Side-chain changes in a minibinder against a DUF3263 domain-containing protein

The target was the DUF3263 domain-containing protein from Segniliparus rotundus.

Target sequence: MIAGMKNAFGLDPLSADRLAFERLWFKTGAGKESAIRARFGESPVAYFQALNRLLDDPAAYRADPVLVKRLRRLRSARERVRRAA

Starting binder sequence: MKVTKEEKEELKRLLELLRGPIGDPEEMADNFIEYLKELFEVAKDPARNSPFIAAIVTGIGGGAPSNLSPEEKKEAMERLFKLIKRIFKRNSQ

Computed backbone of the complex, before any changes:
């Protein structure tokens, strides 16, 4: 019945919940992975794959440009560190 | 933007209440305060953007189940909304 319902920015409830979670847990660590399993019932790998797709979604940017820009910067910084390693 | 010790403790209690005891409550509050500081720096007059503050609060109150009744959840979300707005207002002038 309510599957596929989106908020005012065009963001489905699960995607909106991922952003809400990232406001509280945008730094990665062991506690974050446990919280991901508890909140979403997902593996951390599946969660981060979905989050990466969400960060490139214009609806996410419209919903919270400050958060999305910060998360994109953190993603880019991690890619640079991994390549240098 | 500065957050008093009393404001941080209230943020901690409200976040734990709305999200439950997942992870370290001090770390969760610190992460949220960092987000609010960044928002305050880049947004124009965030204290007056009530729909955006409400959207933040609604996102925190949604998601994982809580032990709160719908009425208790609504009250906690209202307290969080008012607290965020108060913090932004105090730091604006």
């Amino acid at each position: 019945m309510i599957a596929g319902m989106k908020n005012a920015f065009g963001l489905d409830p699960l995607s909106a919940d991922r952003l809400a979670f990232e406001r509280l847990w945008f730094k990665t660590g062991a506690g974050k992975e446990s919280a991901i399993r508890a909140r979403f019932g997902e593996s951390p790998v599946a969660y981060f794959q979905a989050l990466n797709r969400l960060l490139d979604d214009p609806a996410a940017y419209r919903a919270d440009p400050v958060l999305v820009k910060r998360l994109r910067r953190l993603r880019s910084a991690r890619e640079r560190v991994r390549r240098a390693a | 933007m500065k957050v008093t010790k009393e404001e941080k403790e209230e943020l901690k209690r409200l976040l734990e209440l709305l999200r439950g005891p997942i992870g370290d409550p001090e770390e969760m509050a610190d992460n949220f305060i960092e987000y609010l500081k960044e928002l305050f720096e880049v947004a124009k007059d965030p204290a007056r953007n009530s729909p955006f503050i409400a959207a933040i609060v609604t996102g925190i109150g949604g998601g994982a189940p809580s032990n709160l009744s719908p009425e208790e959840k609504k009250e906690a979300m209202e307290r969080l909304f008012k607290l965020i707005k108060r913090i932004f207002k105090r730091n604006s002038q």

All structures and binding effects described here were computed by a prediction model, and none was measured in the laboratory.

Round 1 applied E34D+E38A+I56N+G59K to the starting binder, the initial baseline. In binder helix 2, E34 and E38 formed salt bridges with target K27, R70 and R73 and lay against target F26 and V66. In helix 3, I56 rested on target R23, and G59 grazed target A20 and R39. The variant's predicted association with the target was disfavored relative to the baseline. It could not be placed reliably. Shortening one acid, removing another and adding a lysine may have been a poor match for this basic surface.

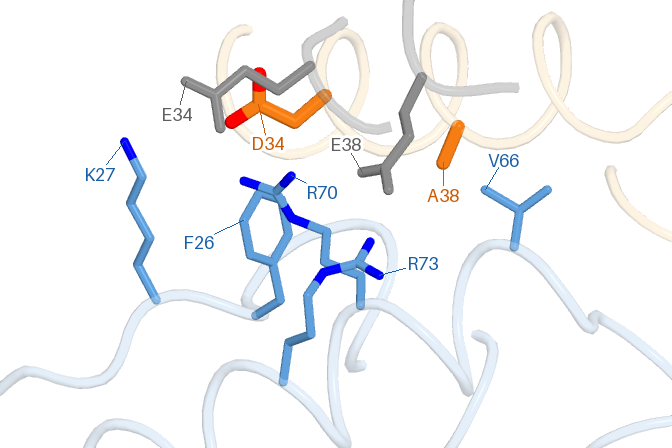
E38A and E34D laid onto the earlier pose near target F26, K27, R70 and R73, with old side chains gray, new ones orange and target residues blue. Throughout, dashed lines are the polar contacts of just the one model drawn; some don't hold up in repeat predictions, and the text doesn't count them.

Round 2 tested E27K+E34W, both in helix 2. Binder E27 lay against target W25, while E34 touched target F26 and paired with target K27 and R70. Modelling suggested poorer binding, and the position of the variant was uncertain. Tryptophan cannot form the salt bridges of E34, a possible cost, although the two changes were not tested separately.

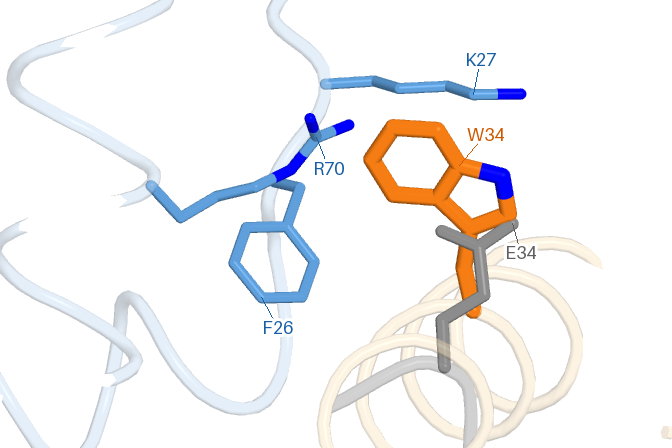
E34W beside target F26, K27 and R70.

Round 3 combined R19L+M28F+Y35L+L39I. R19, in binder helix 1, contacted target L24 and R39, bringing two positive charges close together. In helix 2, M28 covered target L24 and W25, Y35 hydrogen-bonded to target R23 and D64 and touched L67, and L39 brushed target V66. The variant was predicted to be a worse binder. No dependable complex emerged. Leucine lacks the ring and hydroxyl of Y35, and their loss may have outweighed any relief of repulsion at position 19.

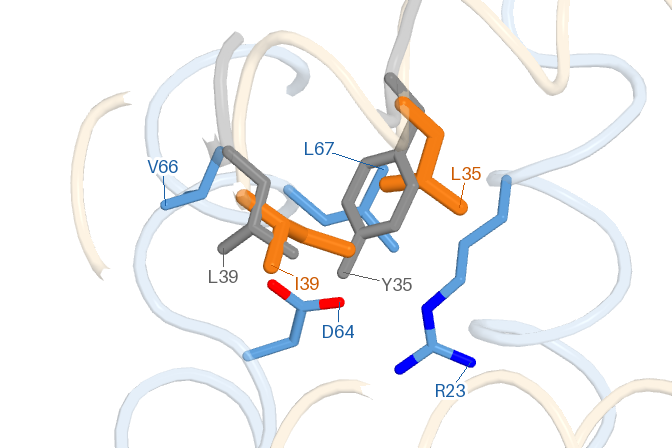
Y35L and L39I laid onto the earlier pose near target R23, D64, V66 and L67.

Round 4 introduced E38D+A64W. Binder E38 touched target V66 and formed salt bridges with target R70 and R73, whereas A64, in a binder loop, scarcely reached target R39. Compared with the baseline, the pair produced roughly equivalent predicted binding and was not kept. Aspartate preserves the negative charge, which might explain the tolerance, but the modelled placement was too doubtful to show whether the salt bridges survived.

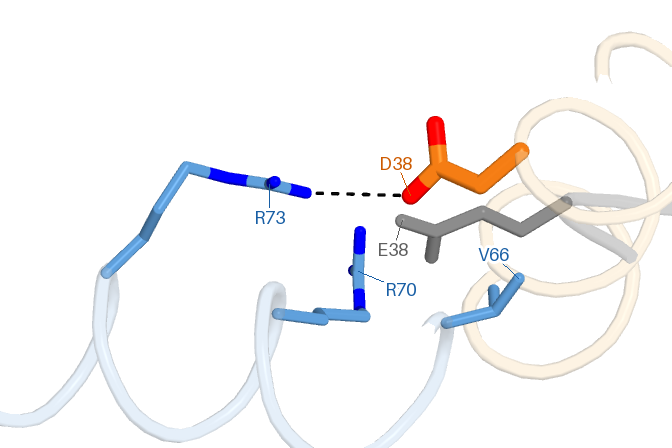
E38D beside target V66, R70 and R73.

Round 5 made R19Y+A47E+R48L. Binder R19 sat against target L24 and the like-charged R39; A47, in a loop, and R48, in helix 3, had no consistent target contact. Predicted affinity went up, and the variant became the baseline. Y19 lay against target F21, L24 and R39, while E47 and L48 stayed clear of the target and binder Y35 lost its hydrogen bond to target R23. A neutral aromatic ring plausibly removed repulsion and suited the nonpolar F21 and L24, though the other two changes may have contributed indirectly.

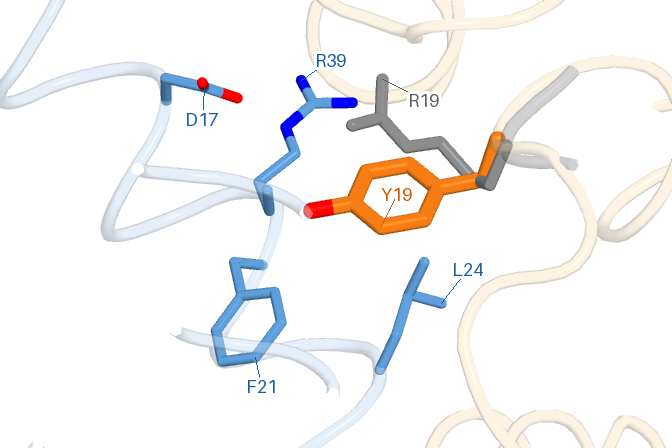
R19Y among target D17, F21, L24 and R39.

Round 6 examined Y19S+E27K+E38Q. Binder Y19 contacted target F21, L24 and R39, E27 touched target W25, and E38 paired with target R70 and R73. Computed association was strongly disfavored relative to the baseline. The model found no trustworthy arrangement. Serine offers little surface for packing and glutamine has no charge for the arginines, so separate parts of the interface were probably weakened together.

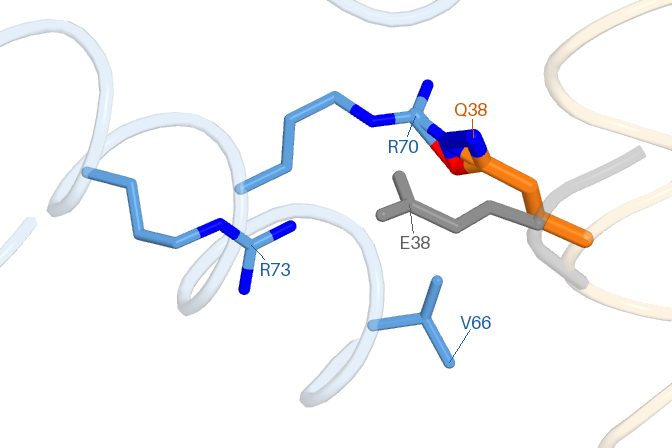
E38Q beside target V66, R70 and R73.

Round 7 comprised Y19W+I22T+I56L+G59Q. Binder Y19 lay on target F21, L24 and R39, and the loop residue I22 on target A35, A38 and R39. In helix 3, I56 met target R23 and G59 skimmed target A20. The calculation suggested poorer binding and left the pose unresolved. Tryptophan may have been too bulky, or threonine too small and polar to replace isoleucine, but no single change could be blamed.

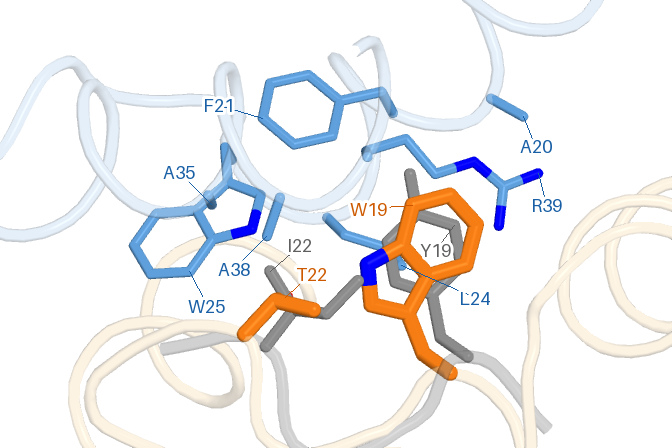
Y19W and I22T near target F21, L24, A35, A38 and R39.

Round 8 paired N31F+V42Y in helix 2. Binder N31 hydrogen-bonded to the backbone of target L24 and fitted against L24 and F26, while V42 made only glancing contact with target V66. The prediction marked this as a much worse binder, with no reliable docking position. Phenylalanine cannot reproduce the asparagine's hydrogen bond, and either new ring might have crowded the interface.

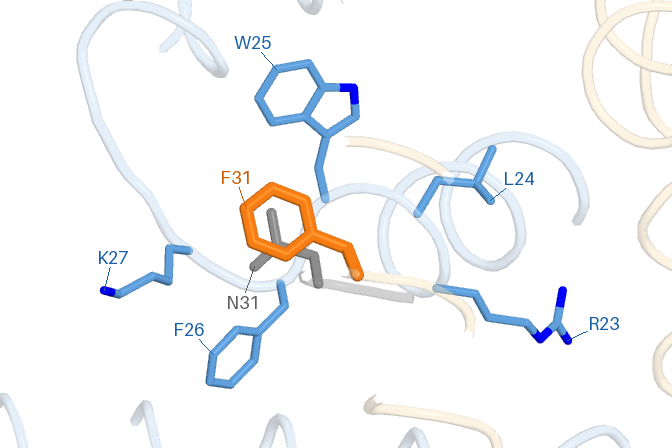
N31F beside target R23, L24, W25, F26 and K27.

Round 9 tested Y35R+L39F. Binder Y35 was set among target R23, D64, V66 and L67, with a hydrogen bond to D64, and binder L39 lightly touched target V66. Against the baseline, these changes produced far looser predicted binding. The geometry was uncertain. Arginine could in principle pair with target D64, but it would also bring positive charge near target R23 and give up aromatic packing. The larger side chain at binder position 39 may have added strain.

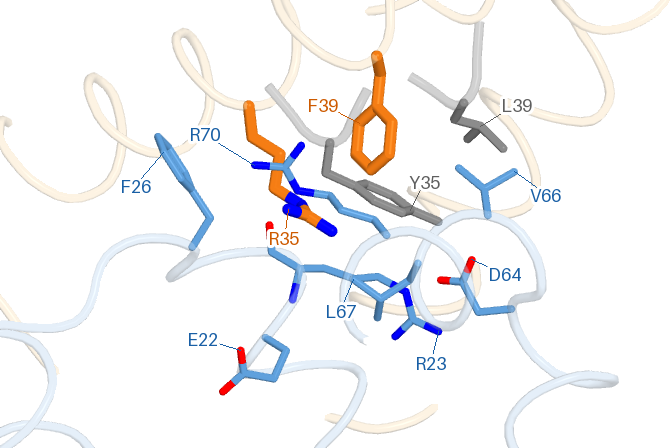
Y35R and L39F near target R23, D64, V66, L67 and R70.

Round 10 applied Y19D+E27Q+E34D+L39V. Binder Y19 rested on target F21, L24 and R39, E27 on target W25 and E34 on target F26, with L39 just reaching target V66. Predicted affinity went down, and no well-defined complex was obtained. Aspartate at position 19 might have attracted target R39, but it would cover the nonpolar patch poorly and lie near the acidic target D17. The accompanying changes left this explanation tentative.

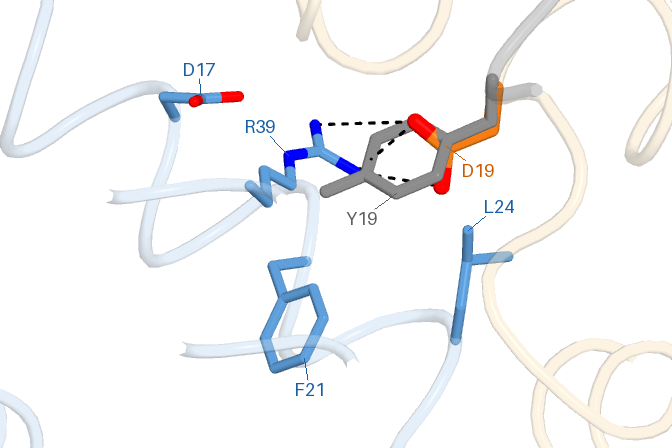
Y19D among target D17, F21, L24 and R39.

Round 11 introduced Y19F+E27A+N31D. Binder Y19 touched target F21, L24 and R39, E27 touched target W25, and N31 bonded to the backbone of target L24. Association was predicted to be heavily disfavored relative to the baseline, and the binder could not be positioned with confidence. Aspartate resembles asparagine in shape but cannot donate a hydrogen bond to a backbone carbonyl, which may have mattered. Loss of the Y19 hydroxyl or of the contact with target W25 could also have contributed.

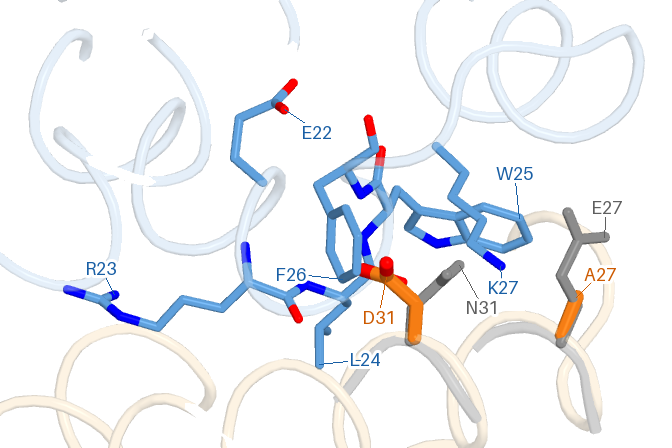
N31D and E27A laid onto the earlier pose near target L24, W25, F26 and K27.

Round 12 combined Y19A+E27A+I56N. These binder positions contacted, respectively, the target patch of F21, L24 and R39, target W25, and target R23. Modelling pointed to poorer binding, without a credible pose. The alanines removed most of each side chain and asparagine replaced a hydrophobic one, so reduced packing was a likely cause.

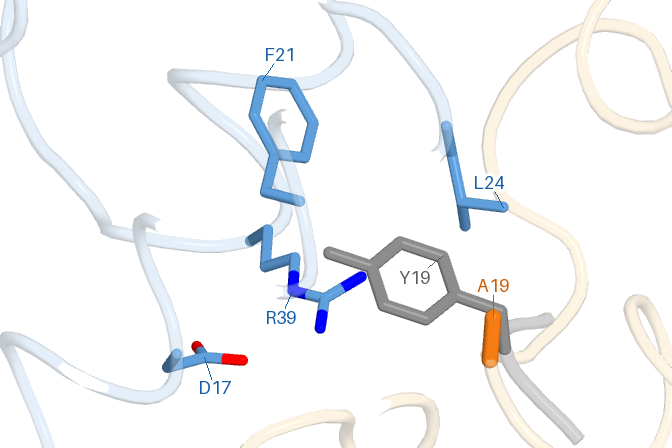
Y19A among target D17, F21, L24 and R39.

Round 13 made N31A+Y35L+I56P. Binder N31 hydrogen-bonded to the backbone of target L24, Y35 bonded to target D64 while touching R23, V66 and L67, and I56 leaned on target R23. The variant was computed to be a far worse binder. Its placement was unreliable. Neither alanine nor leucine can supply those side-chain hydrogen bonds, and proline may also have distorted helix 3.

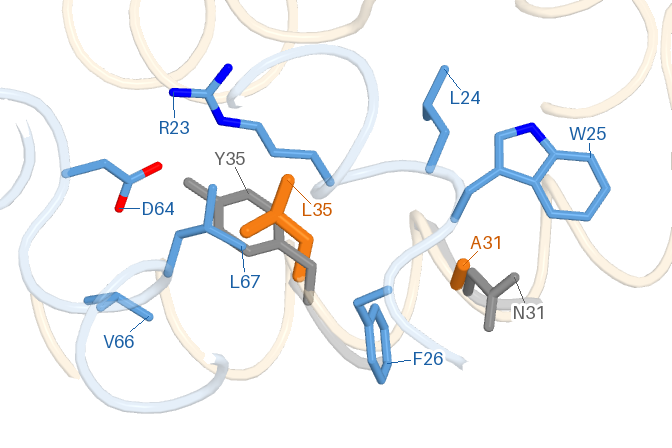
Y35L and N31A laid onto the earlier pose near target R23, L24, F26, D64 and L67.

Round 14 examined A43L+F52Y. A43, in a binder loop, made no lasting target contact, and F52, in helix 3, lay against target D64. Compared with the baseline, the pair produced tighter predicted binding and was carried forward. Y52 hydrogen-bonded to target D64 and the backbone of V66, and packed against D64 and P65, while L43 stayed off the target. Elsewhere, binder Y19 gained hydrogen bonds to target D17, R39 and the backbone of F21, and binder E38 stopped packing against target R70. The added hydroxyl probably satisfied polar groups that phenylalanine could not, although an indirect effect of L43 remained possible.

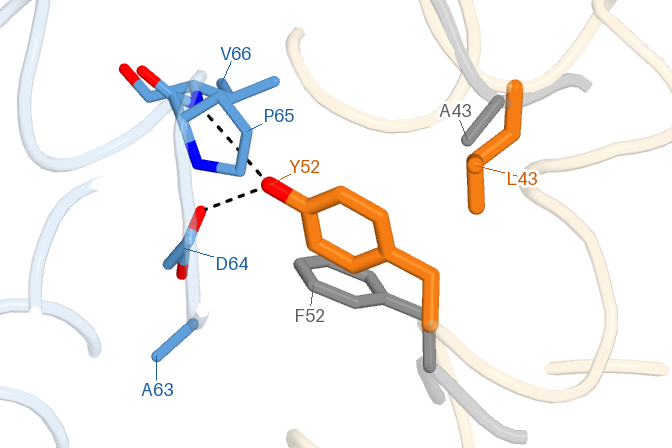
F52Y and A43L, with target A63, D64, P65 and V66.

Round 15 comprised E27R+M28V+A55N+A64P. Binder E27 touched target W25, M28 touched target L24, A55 in helix 3 touched target F9, and the loop residue A64 grazed target R39. Predicted affinity rose, making this the new baseline. R27 lay along target W25 and reached G29, and N55 kept the F9 contact while hydrogen-bonding to the backbone of target A63. V28 only brushed target L24, and P64 remained marginal. Binder I22 shifted from target A35 onto F21, L24 and W25. Arginine's affinity for aromatic rings, the new hydrogen bond and a stiffer loop could each have helped the prediction.

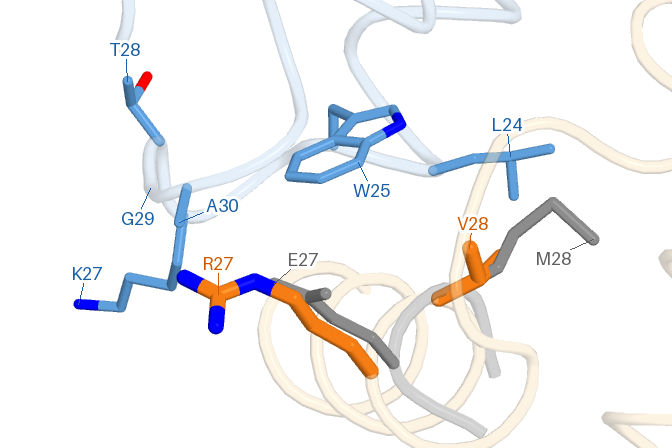
E27R and M28V near target L24, W25, K27 and G29.

Round 16 tested K5E+S66E. Neither K5, in binder helix 1, nor S66, in a binder loop, touched the target consistently. Predicted association was strongly disfavored relative to the baseline. The glutamates also made no steady contact, yet binder I22 lost target W25, and binder Y52 lost its packing and hydrogen bond with target D64. Altered charge or loop conformation may have acted at a distance, but direct contacts did not explain the result.

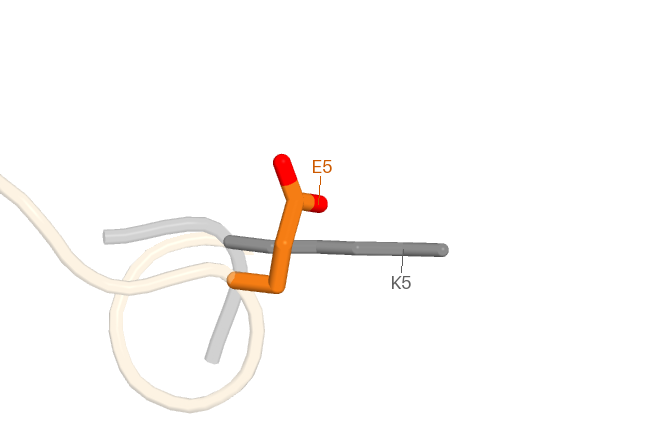
K5E, with no target residue close enough to be drawn.

Round 17 applied K5E+G62A+S66E. Like binder K5 and S66, G62 in helix 3 had no persistent target contact. The computation suggested much poorer binding. The new residues remained off the interface, while binder N31 and E34 lost their contacts with target K27, including a hydrogen bond from N31 to its backbone. The shared K5E+S66E pair was the likeliest cause, for reasons the contacts did not reveal.

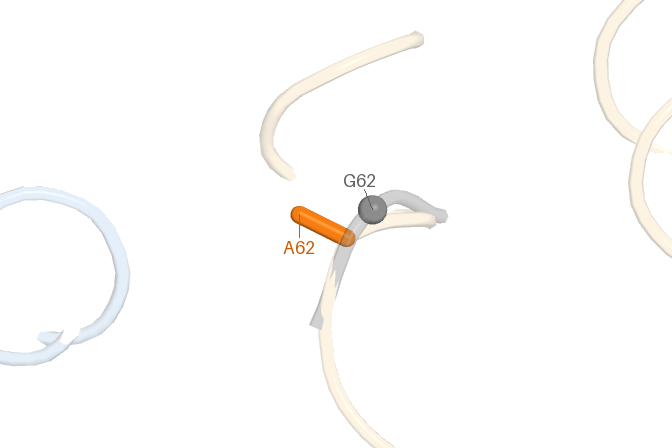
G62A, with no target residue close enough to be drawn.

The best design was that of round 15, carrying R19Y+E27R+M28V+A43L+A47E+R48L+F52Y+A55N+A64P. It was predicted to bind far better than the starting design, and its interface was modelled with confidence.

Final binder sequence: MKVTKEEKEELKRLLELLYGPIGDPERVADNFIEYLKELFEVLKDPELNSPYIANIVTGIGGGPPSNLSPEEKKEAMERLFKLIKRIFKRNSQ

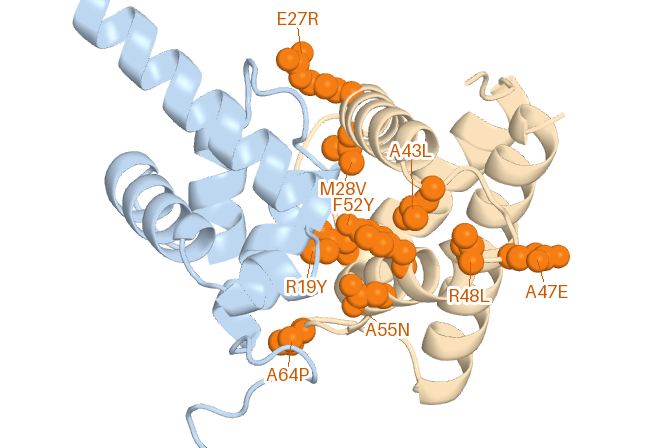
The final complex, with the target pale blue, the binder pale orange and side chains that differ from the start shown as orange spheres.

Overall, the predictions favored a binder that covered the target's nonpolar F21, L24, W25 and F26 while satisfying nearby polar groups. Binder L15, I22 and F32 supplied hydrophobic packing around target L24, and tyrosine at position 19 combined ring contacts with hydrogen bonds to target D17 and R39. Asparagine at 31 engaged the target backbone, and a long arginine at 27 suited target W25. Around the target's 63–67 segment, the models favored tyrosines at binder positions 35 and 52, both bonding to D64, and asparagine at 55, supported by nonpolar L39 and V42 against target V66. Binder I56 against target R23 and an acid at 38 facing target R70 completed the interface.

The predictions argued against variants that replaced binder Y19, N31 or Y35, removed the acid at 38, shortened or enlarged E34, or carried K5E+S66E. Because changes were always made in groups, these preferences were inferences about individual positions rather than isolated effects.